# Interface mutations in a nanobody designed against a CUT domain-containing protein

The target is a CUT domain-containing protein from Lophotrochozoa.

Target sequence, possibly a single domain of the protein: QQHLEAHLNISTEELVKRVREFLGRFSISQRLFGEKVLGLSQGSVSDLLARPKPWCVLTQKGREPFARMKMFLEDQDG

Starting nanobody, numbered sequentially rather than by an antibody scheme: QVQLQESGGGLVQPGGSLRLSCAASGFTISKNVLSWVRQAPGEGREWVSGILISLDVTDYADSVKGRFTIARDNVKNTLYLLMDSLKSDDTAVYYCAKGTKYTGLDFEKHVDSWGQGTQVTVSS

Modelled complex:
Amino acid sequence: QQHLEAHLNISTEELVKRVREFLGRFSISQRLFGEKVLGLSQGSVSDLLARPKPWCVLTQKGREPFARMKMFLEDQDG
Amino acid sequence: QVQLQESGGGLVQPGGSLRLSCAASGFTISKNVLSWVRQAPGEGREWVSGILISLDVTDYADSVKGRFTIARDNVKNTLYLLMDSLKSDDTAVYYCAKGTKYTGLDFEKHVDSWGQGTQVTVSS
């Protein structure tokens, strides 16, 4: 089910997992990532990474940080 | 295979400047952490500076802050260390290193490739 939904929709949990792996691998603080990639304060980044809401229940504005995570992660692959 | 080749070292008087280069091959620097590490005669290795290139985030040892600048050229796949206001204490072999952490804490545990080094000698 989640695999099928990831094929059709963005999985915020998967995005956050991949971001946390990147931060751990390169010893990057959440504050730095929030400022450089997401445009968010540390408090906002901490909440977002700890408890991501499912994509389907997010408003358009609530989706923006996850879209930026997706774009960042795709650039790391290229 | 990953290769790192340093150049630009030499003899310079106190107060002088040098630019070190590290030409990388076998990987693209733009998605990696690179660092400069030095070793003075009879001493252990001292981390000097690191950069996480994808986020353009740098860090420096307190001993070189304000005098050294780490830089890169992604097109040439080359890392630089711009050294100004050199002192005799800066005399060392300078190594380019590839790893996963851009800060100095426990840096050796996180280096996966080393260059051969370039000698910098600061002497009056």

All structures and outcomes are computed, with each design judged by the score of its predicted interface rather than by experiment.

## CDR2 and the target surface around Phe22 and Leu32

The first design carries S54A/V111I, and the modelled interface improves. Whereas the starting nanobody cannot be placed reliably on the target, this one settles with Ala54 of CDR2 against target Phe22. Ile111 in CDR3 makes no consistent contact. Removing a hydroxyl beside an aromatic ring is the likelier explanation, although the two mutations are not separated. Both are kept in the parent, the best design so far and the basis for the next.

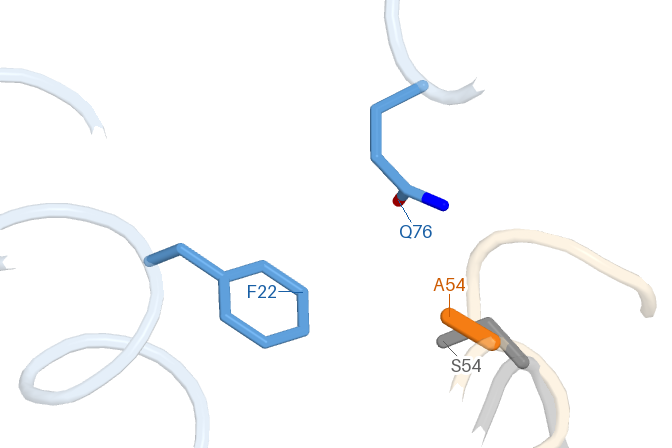
S54A beside target Phe22 and Gln76, with the old side chain in gray, the new one in orange and target residues in blue. Only one of the repeated predictions is pictured each time, with dashes for its possible hydrogen bonds; a bond that most other predictions lack is treated as absent in the text.

With L52D in CDR2, predicted binding is greatly reduced. The parent's Leu52 rests against target Phe26 and Ile28, while the aspartate variant has no dependable binding mode. A carboxylate here would probably give up its water without finding a polar partner.

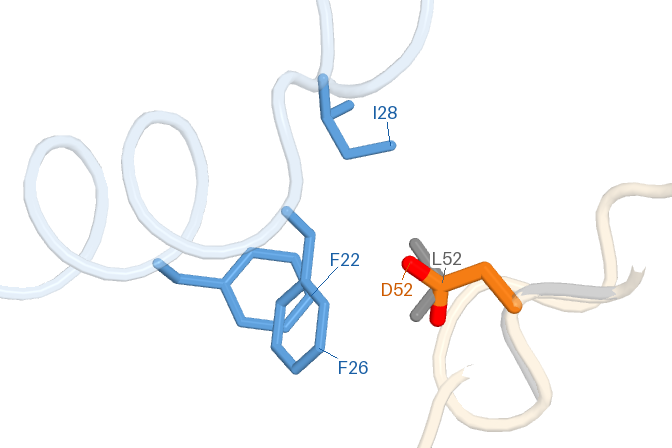
L52D, laid onto the parent's pose, with target Phe22, Phe26 and Ile28.

The combination A54S/D56Q/V57W/T100F is far inferior by the score. In the parent, Ala54 meets target Phe22 and Val57 lies against target Leu32 and Lys36. Binder Asp56 only grazes that lysine, as Thr100 in CDR3 does target Arg25 and Phe26. The variant cannot be positioned with confidence, so the restored hydroxyl, the lost charge and the two bulky rings all remain possible causes.

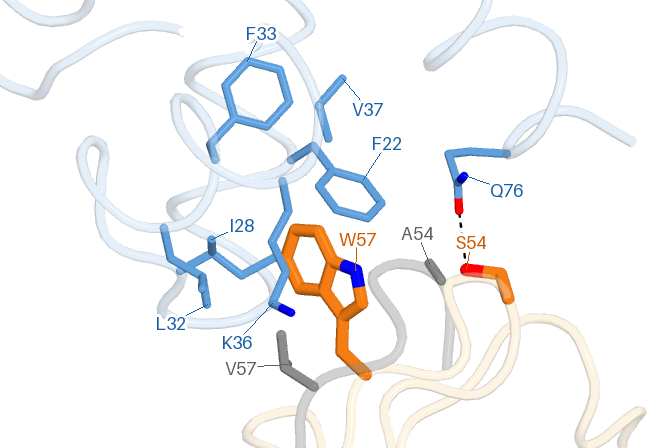
V57W and A54S among target residues including Phe22, Leu32 and Lys36.

V57Y alone is predicted to diminish binding. The compact valine fits against target Leu32 and Lys36, but with tyrosine no reliable complex emerges. There may be too little room for an aromatic ring between CDR2 and this target helix, which would also count against the earlier tryptophan.

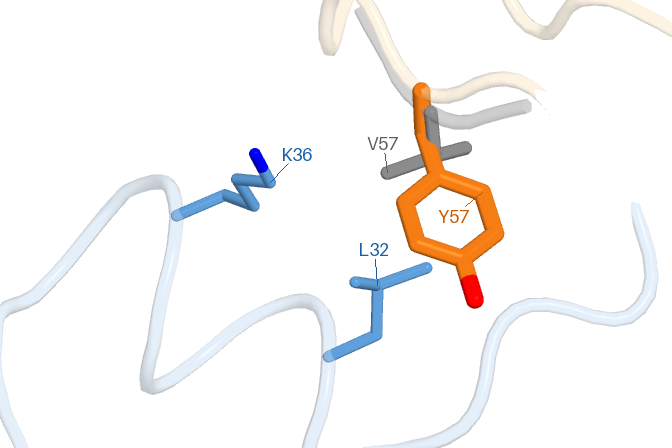
V57Y next to target Leu32 and Lys36.

## The loops facing target Phe22, Phe26 and Gln76

When T100S is introduced into CDR3, the modelled interface deteriorates. Serine brushes target Arg25 and Phe26 just as threonine does, so the local contacts do not explain the result. Elsewhere, binder Lys31 gains a hydrogen bond to the backbone of target Gly78, while binder Tyr102 loses its contact with target Ile28. The branched threonine may help to hold the loop in shape.

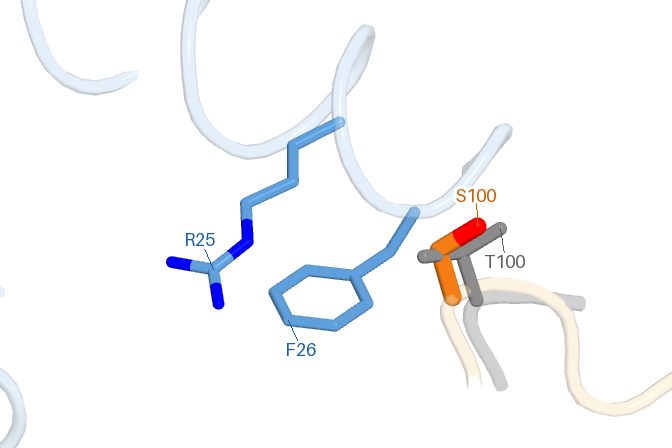
T100S with target Arg25 and Phe26.

A54H in CDR2 is inferior to the parent by the score. Alanine sits directly against target Phe22, and the histidine variant has no well-defined placement. A site that suits a methyl group plausibly struggles to accept a larger, more polar ring.

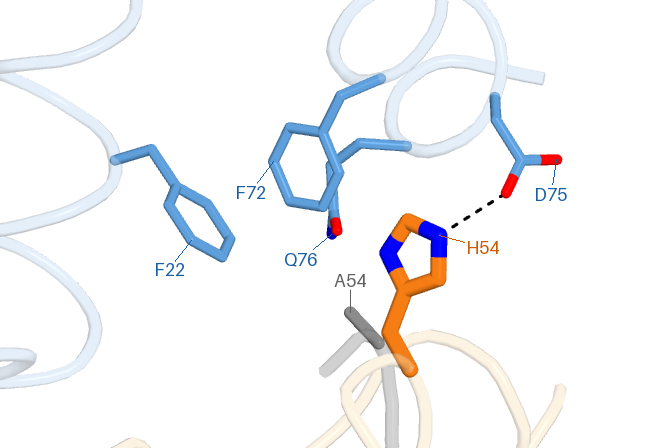
A54H near target Phe22, Phe72, Asp75 and Gln76.

For A54S/T103G/H110Y/I111V, predicted binding falls sharply. The design undoes both earlier substitutions and, like the starting nanobody, lacks a trustworthy orientation. Of the replaced residues, only Ala54 touches the target consistently, at Phe22. That casts suspicion on Ser54, although the CDR3 mutations could alter the loop's conformation without contacting the target themselves.

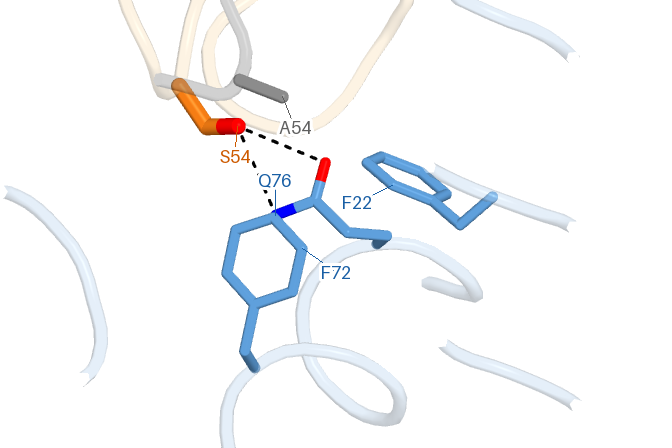
A54S with target Phe22, Phe72 and Gln76.

Pairing CDR1 and CDR2 mutations in K31Q/L52V reduces predicted binding. In the parent, Lys31 donates a hydrogen bond to the backbone of target Gln76, and Leu52 covers target Phe26 and Ile28. Both replacements are shorter and may fail to reach these partners, but the variant's geometry is too uncertain to tell which matters.

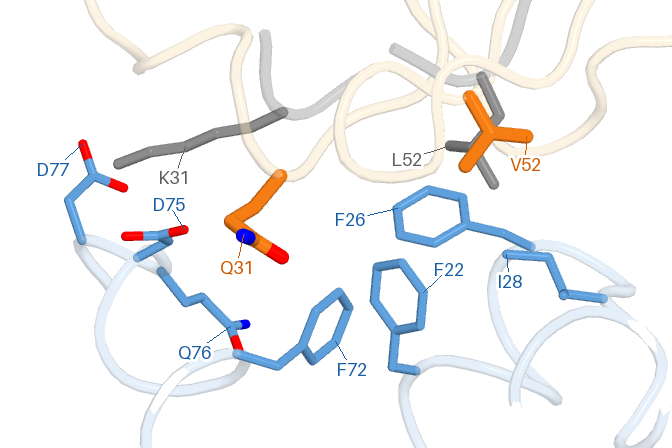
K31Q/L52V with target residues including Phe26, Ile28 and Gln76.

## The hydrophobic patch and neighbouring target Phe26

L55I in CDR2 is predicted to boost binding. Leucine contacts target Phe22, Ile28 and Phe72; isoleucine keeps these and also reaches target Leu32 and Val37. Because the side chains are isomers, the gain probably reflects shape, with branching nearer the backbone fitting this largely helical patch more closely. Binder Lys31 also gains a hydrogen bond to the backbone of target Gly78. Ile55 is carried forward.

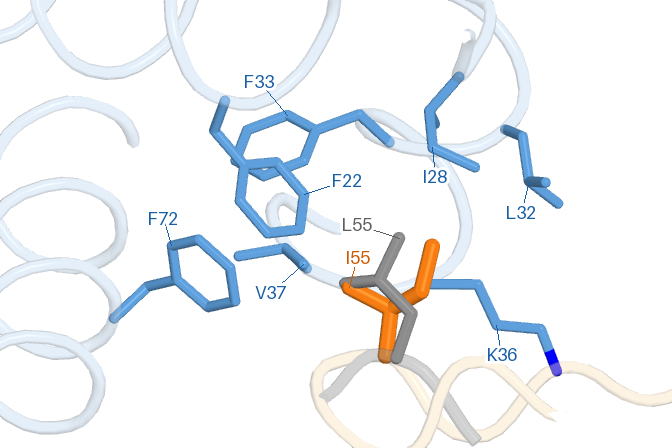
L55I amid target residues including Phe22, Ile28, Leu32, Val37 and Phe72.

With V33A in CDR1, the modelled interface improves, and this design becomes the parent. Valine presses against target Phe26, whereas alanine only skims it, and the bond from binder Lys31 to target Gly78 disappears. These losses do not account for an improvement. One possibility is that the smaller residue lets the surrounding loops settle more comfortably around the ring.

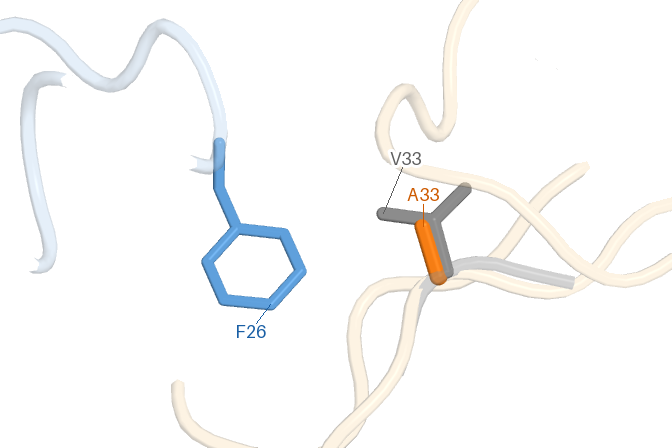
V33A beside target Phe26.

The reversion I55L, now in the presence of Ala33, is inferior by the score. Leucine retains target Phe22, Ile28 and Phe72 but gives up Leu32 and Val37, and binder Tyr102 loses contact with target Ile28. The preference for isoleucine therefore holds with either valine or alanine at binder position 33.

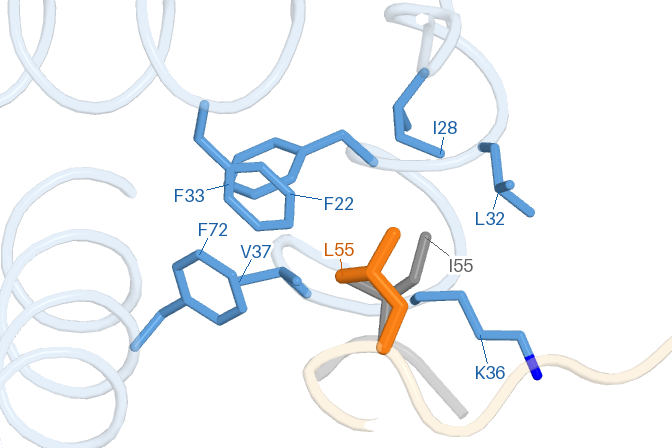
I55L with target residues including Phe22, Ile28, Leu32, Val37 and Phe72.

Predicted binding is reduced by I55L/V57A/Y102F/L105E. Leu55 trades target Val37 for Lys36, and Ala57 keeps only a light touch on target Leu32 and Lys36, while the backbone of binder Asp56 gains a hydrogen bond to that lysine. In CDR3, Phe102 contacts target Leu32 as well as Ile28, and position 105 has no stable partner before or after. Since I55L is unfavourable alone, it may contribute here, but the other effects cannot be disentangled.

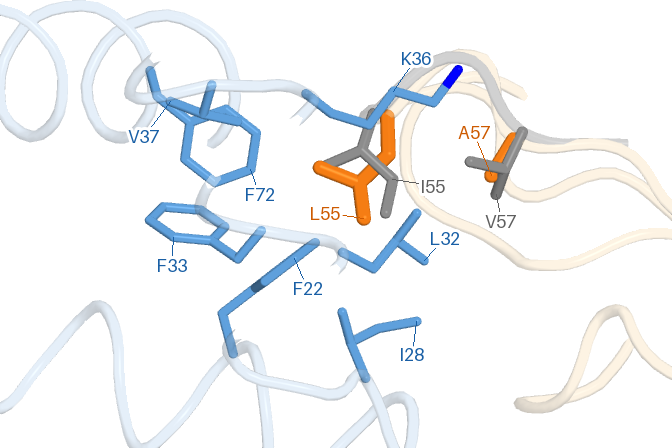
I55L and V57A facing target residues including Leu32, Lys36 and Val37.

With I55W, the modelled interface deteriorates severely. Isoleucine nestles among target Phe22, Ile28, Leu32, Val37 and Phe72, whereas tryptophan yields no credible arrangement. The indole is presumably too large. Together with the leucine results, this suggests that the patch selects for shape as well as hydrophobicity.

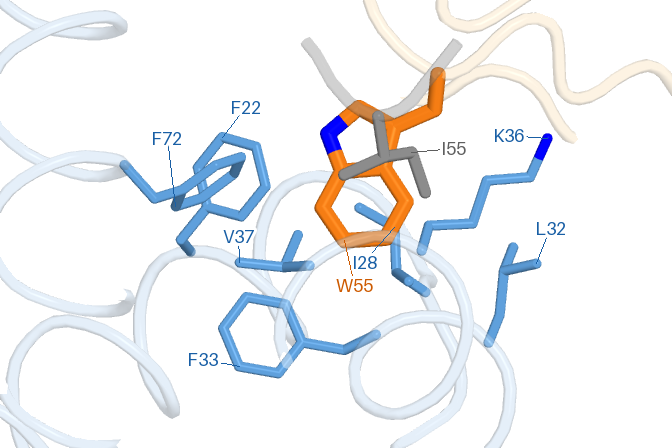
I55W and surrounding target residues, including Phe22, Leu32, Val37 and Phe72.

The CDR1 pair N32D/A33F is far inferior by the score. Binder Asp32 lightly touches target Arg25 and Phe26, where asparagine touched only the latter, and binder Phe33 makes fuller contact with target Phe26 than alanine did. More contact is thus no guarantee of a better design. Crowding at position 33 would agree with the advantage of alanine over valine, though the new charge could also be responsible.

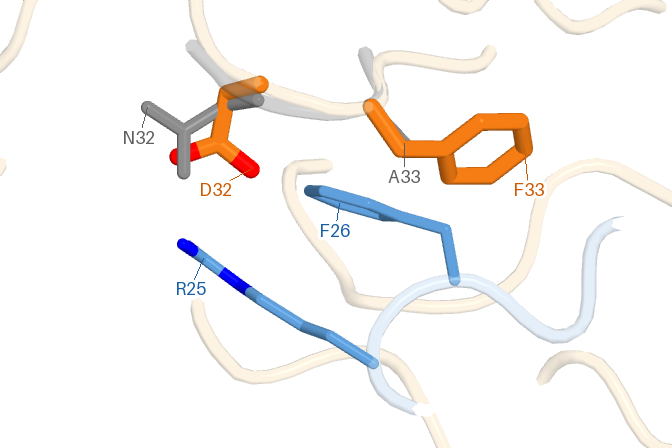
N32D/A33F alongside target Arg25 and Phe26.

## CDR3 and CDR2 along the target from Phe22 to Lys36

Y102I in CDR3 is predicted to diminish binding greatly. The parent's tyrosine lies against target Ile28, and with isoleucine the nanobody's position becomes uncertain. Although hydrophobic, the replacement probably lacks the reach and flat face of the ring.

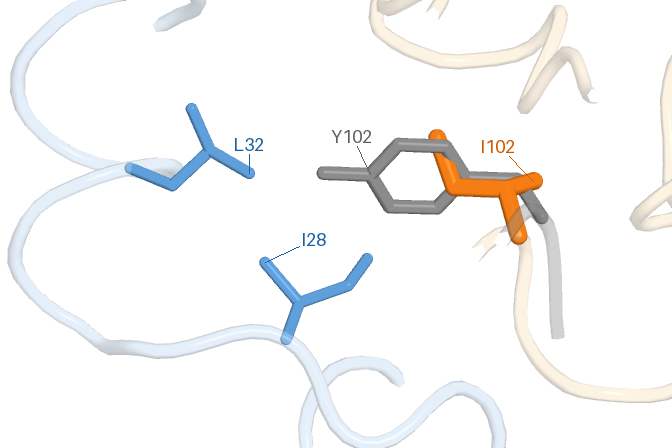
Y102I near target Ile28 and Leu32.

For A54S/I55L/V57A/G104P, the modelled interface deteriorates markedly. The mutations affect Ala54, which in this parent meets target Phe22 and Phe72, Ile55 in the hydrophobic patch, and Val57 beside target Leu32 and Lys36. Binder Gly104 has no lasting contact, but proline would restrict the CDR3 backbone. No reliable complex is obtained, as in every design containing Ser54, although that residue is never tested in isolation.

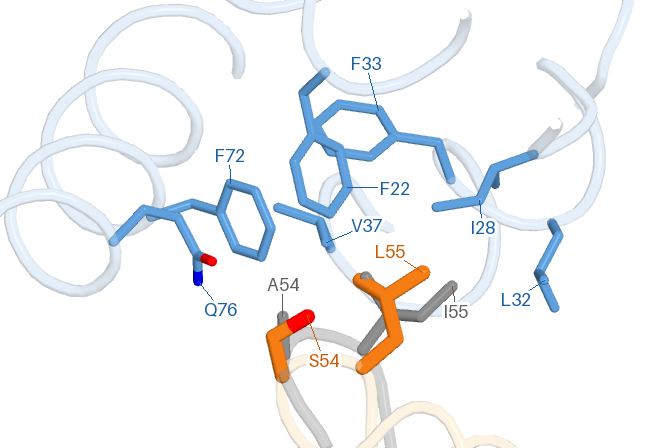
I55L and A54S with target residues including Phe22, Ile28, Val37 and Phe72.

For T28P/V57A/G99Q/G104S, predicted binding is improved, and all four mutations pass into the parent. The new side chains themselves offer little contact. Ala57 touches target Leu32 and Lys36 more lightly than valine, Gln99 loses glycine's marginal contact with target Phe26, and binder positions 28 in CDR1 and 104 in CDR3 still have no steady partner.

The gains lie in neighbouring residues. The backbone of binder Asp56 forms a hydrogen bond to target Lys36, and binder Lys101 forms hydrogen bonds to the backbone of target Gly24 and Arg25. The Asp56 bond also appeared in an earlier design with Ala57, hinting that a small side chain lets CDR2 approach more closely. However, V57A also occurs in two inferior designs, and no single mutation can be credited.

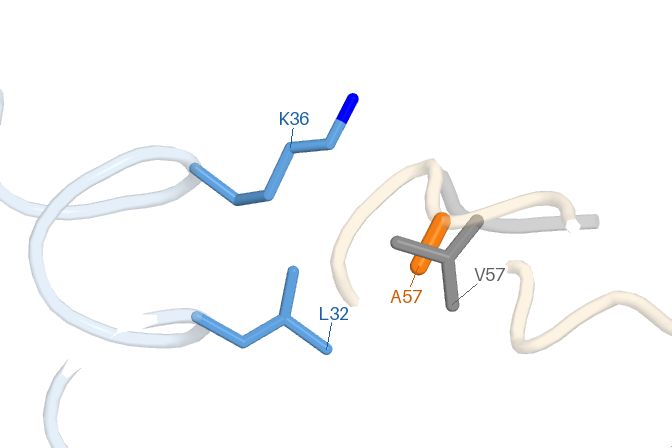
V57A beside target Leu32 and Lys36.

A54W in CDR2 greatly reduces predicted binding. Alanine's contact with target Phe22 gives way to a complex that cannot be modelled with confidence. As with histidine, the likely obstacle is a lack of space, even though the target offers aromatic neighbours.

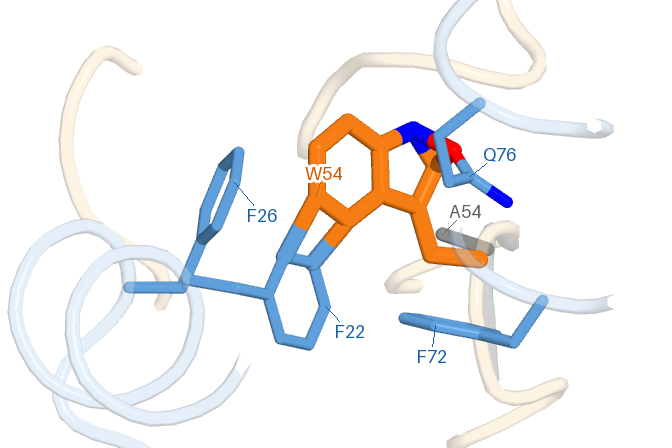
A54W among target Phe22, Phe26, Phe72 and Gln76.

By the score, Y102R in CDR3 is far inferior to the parent. Arginine preserves the main-chain hydrogen bond with target Phe26 but loses the tyrosine's contacts with target Ile28 and Leu32, and binder Lys101 no longer lies against target Phe26. The backbone bond alone appears insufficient, and a flexible, charged side chain seems a poor substitute for a ring on this nonpolar surface.

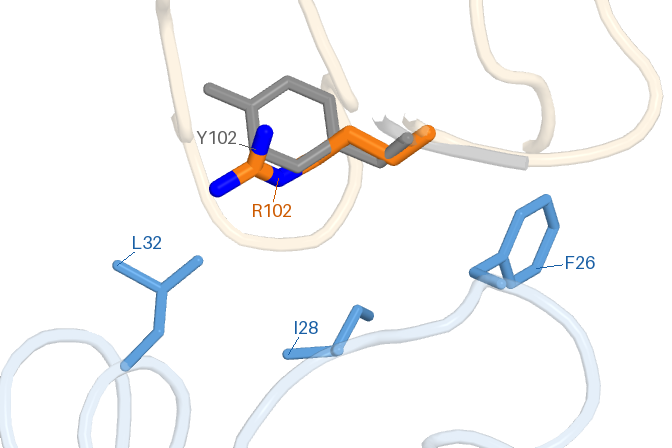
Y102R with target Phe26, Ile28 and Leu32.

## The interface as a whole

The best design combines T28P/V33A/S54A/L55I/V57A/G99Q/G104S/V111I. It is far superior to the starting nanobody by the score, and its interface is predicted with confidence.

Its sequence is: QVQLQESGGGLVQPGGSLRLSCAASGFPISKNALSWVRQAPGEGREWVSGILIAIDATDYADSVKGRFTIARDNVKNTLYLLMDSLKSDDTAVYYCAKQTKYTSLDFEKHIDSWGQGTQVTVSS

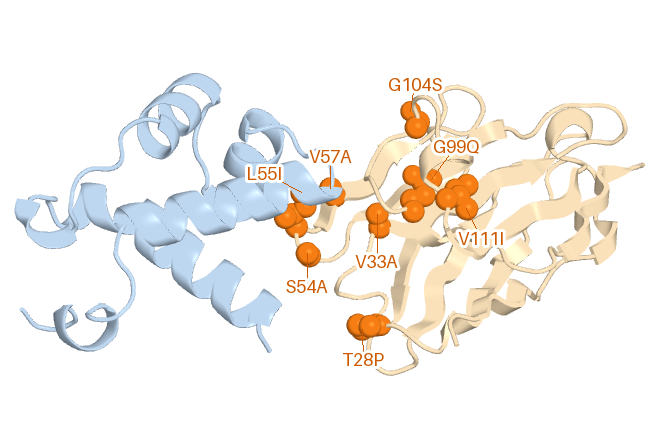
The final complex, with the target in pale blue, the binder in pale orange and side chains that differ from the start as orange spheres.

The predictions favour a closely fitted, nonpolar CDR2. At its centre, Ile55 contacts target Phe22, Ile28, Leu32, Phe33, Val37 and Phe72, and is preferred to both leucine and tryptophan. Binder position 52 suits a hydrophobic residue such as leucine against target Phe22, Phe26 and Ile28, while position 54 suits the small methyl group of alanine against target Phe22.

Around this core, the models favour a small residue at binder position 33 beside target Phe26, and an aromatic ring at position 102 over target Ile28 and Leu32. Hydrogen bonds involving backbone atoms complete the interface, joining binder Lys31 to target Gln76, binder Asp56 to target Lys36, binder Lys101 to target Gly24 and Arg25, and binder Tyr102 to target Phe26.

On the binder, the predictions argue against aspartate at 52, large rings at 54, 55 or 57, serine in place of Thr100, and isoleucine or arginine at 102. Serine at 54 and phenylalanine at 33 are also suspect, though only from combined mutations. Overall, the modelled target rewards side chains that match its shape more than those that simply add hydrophobic bulk.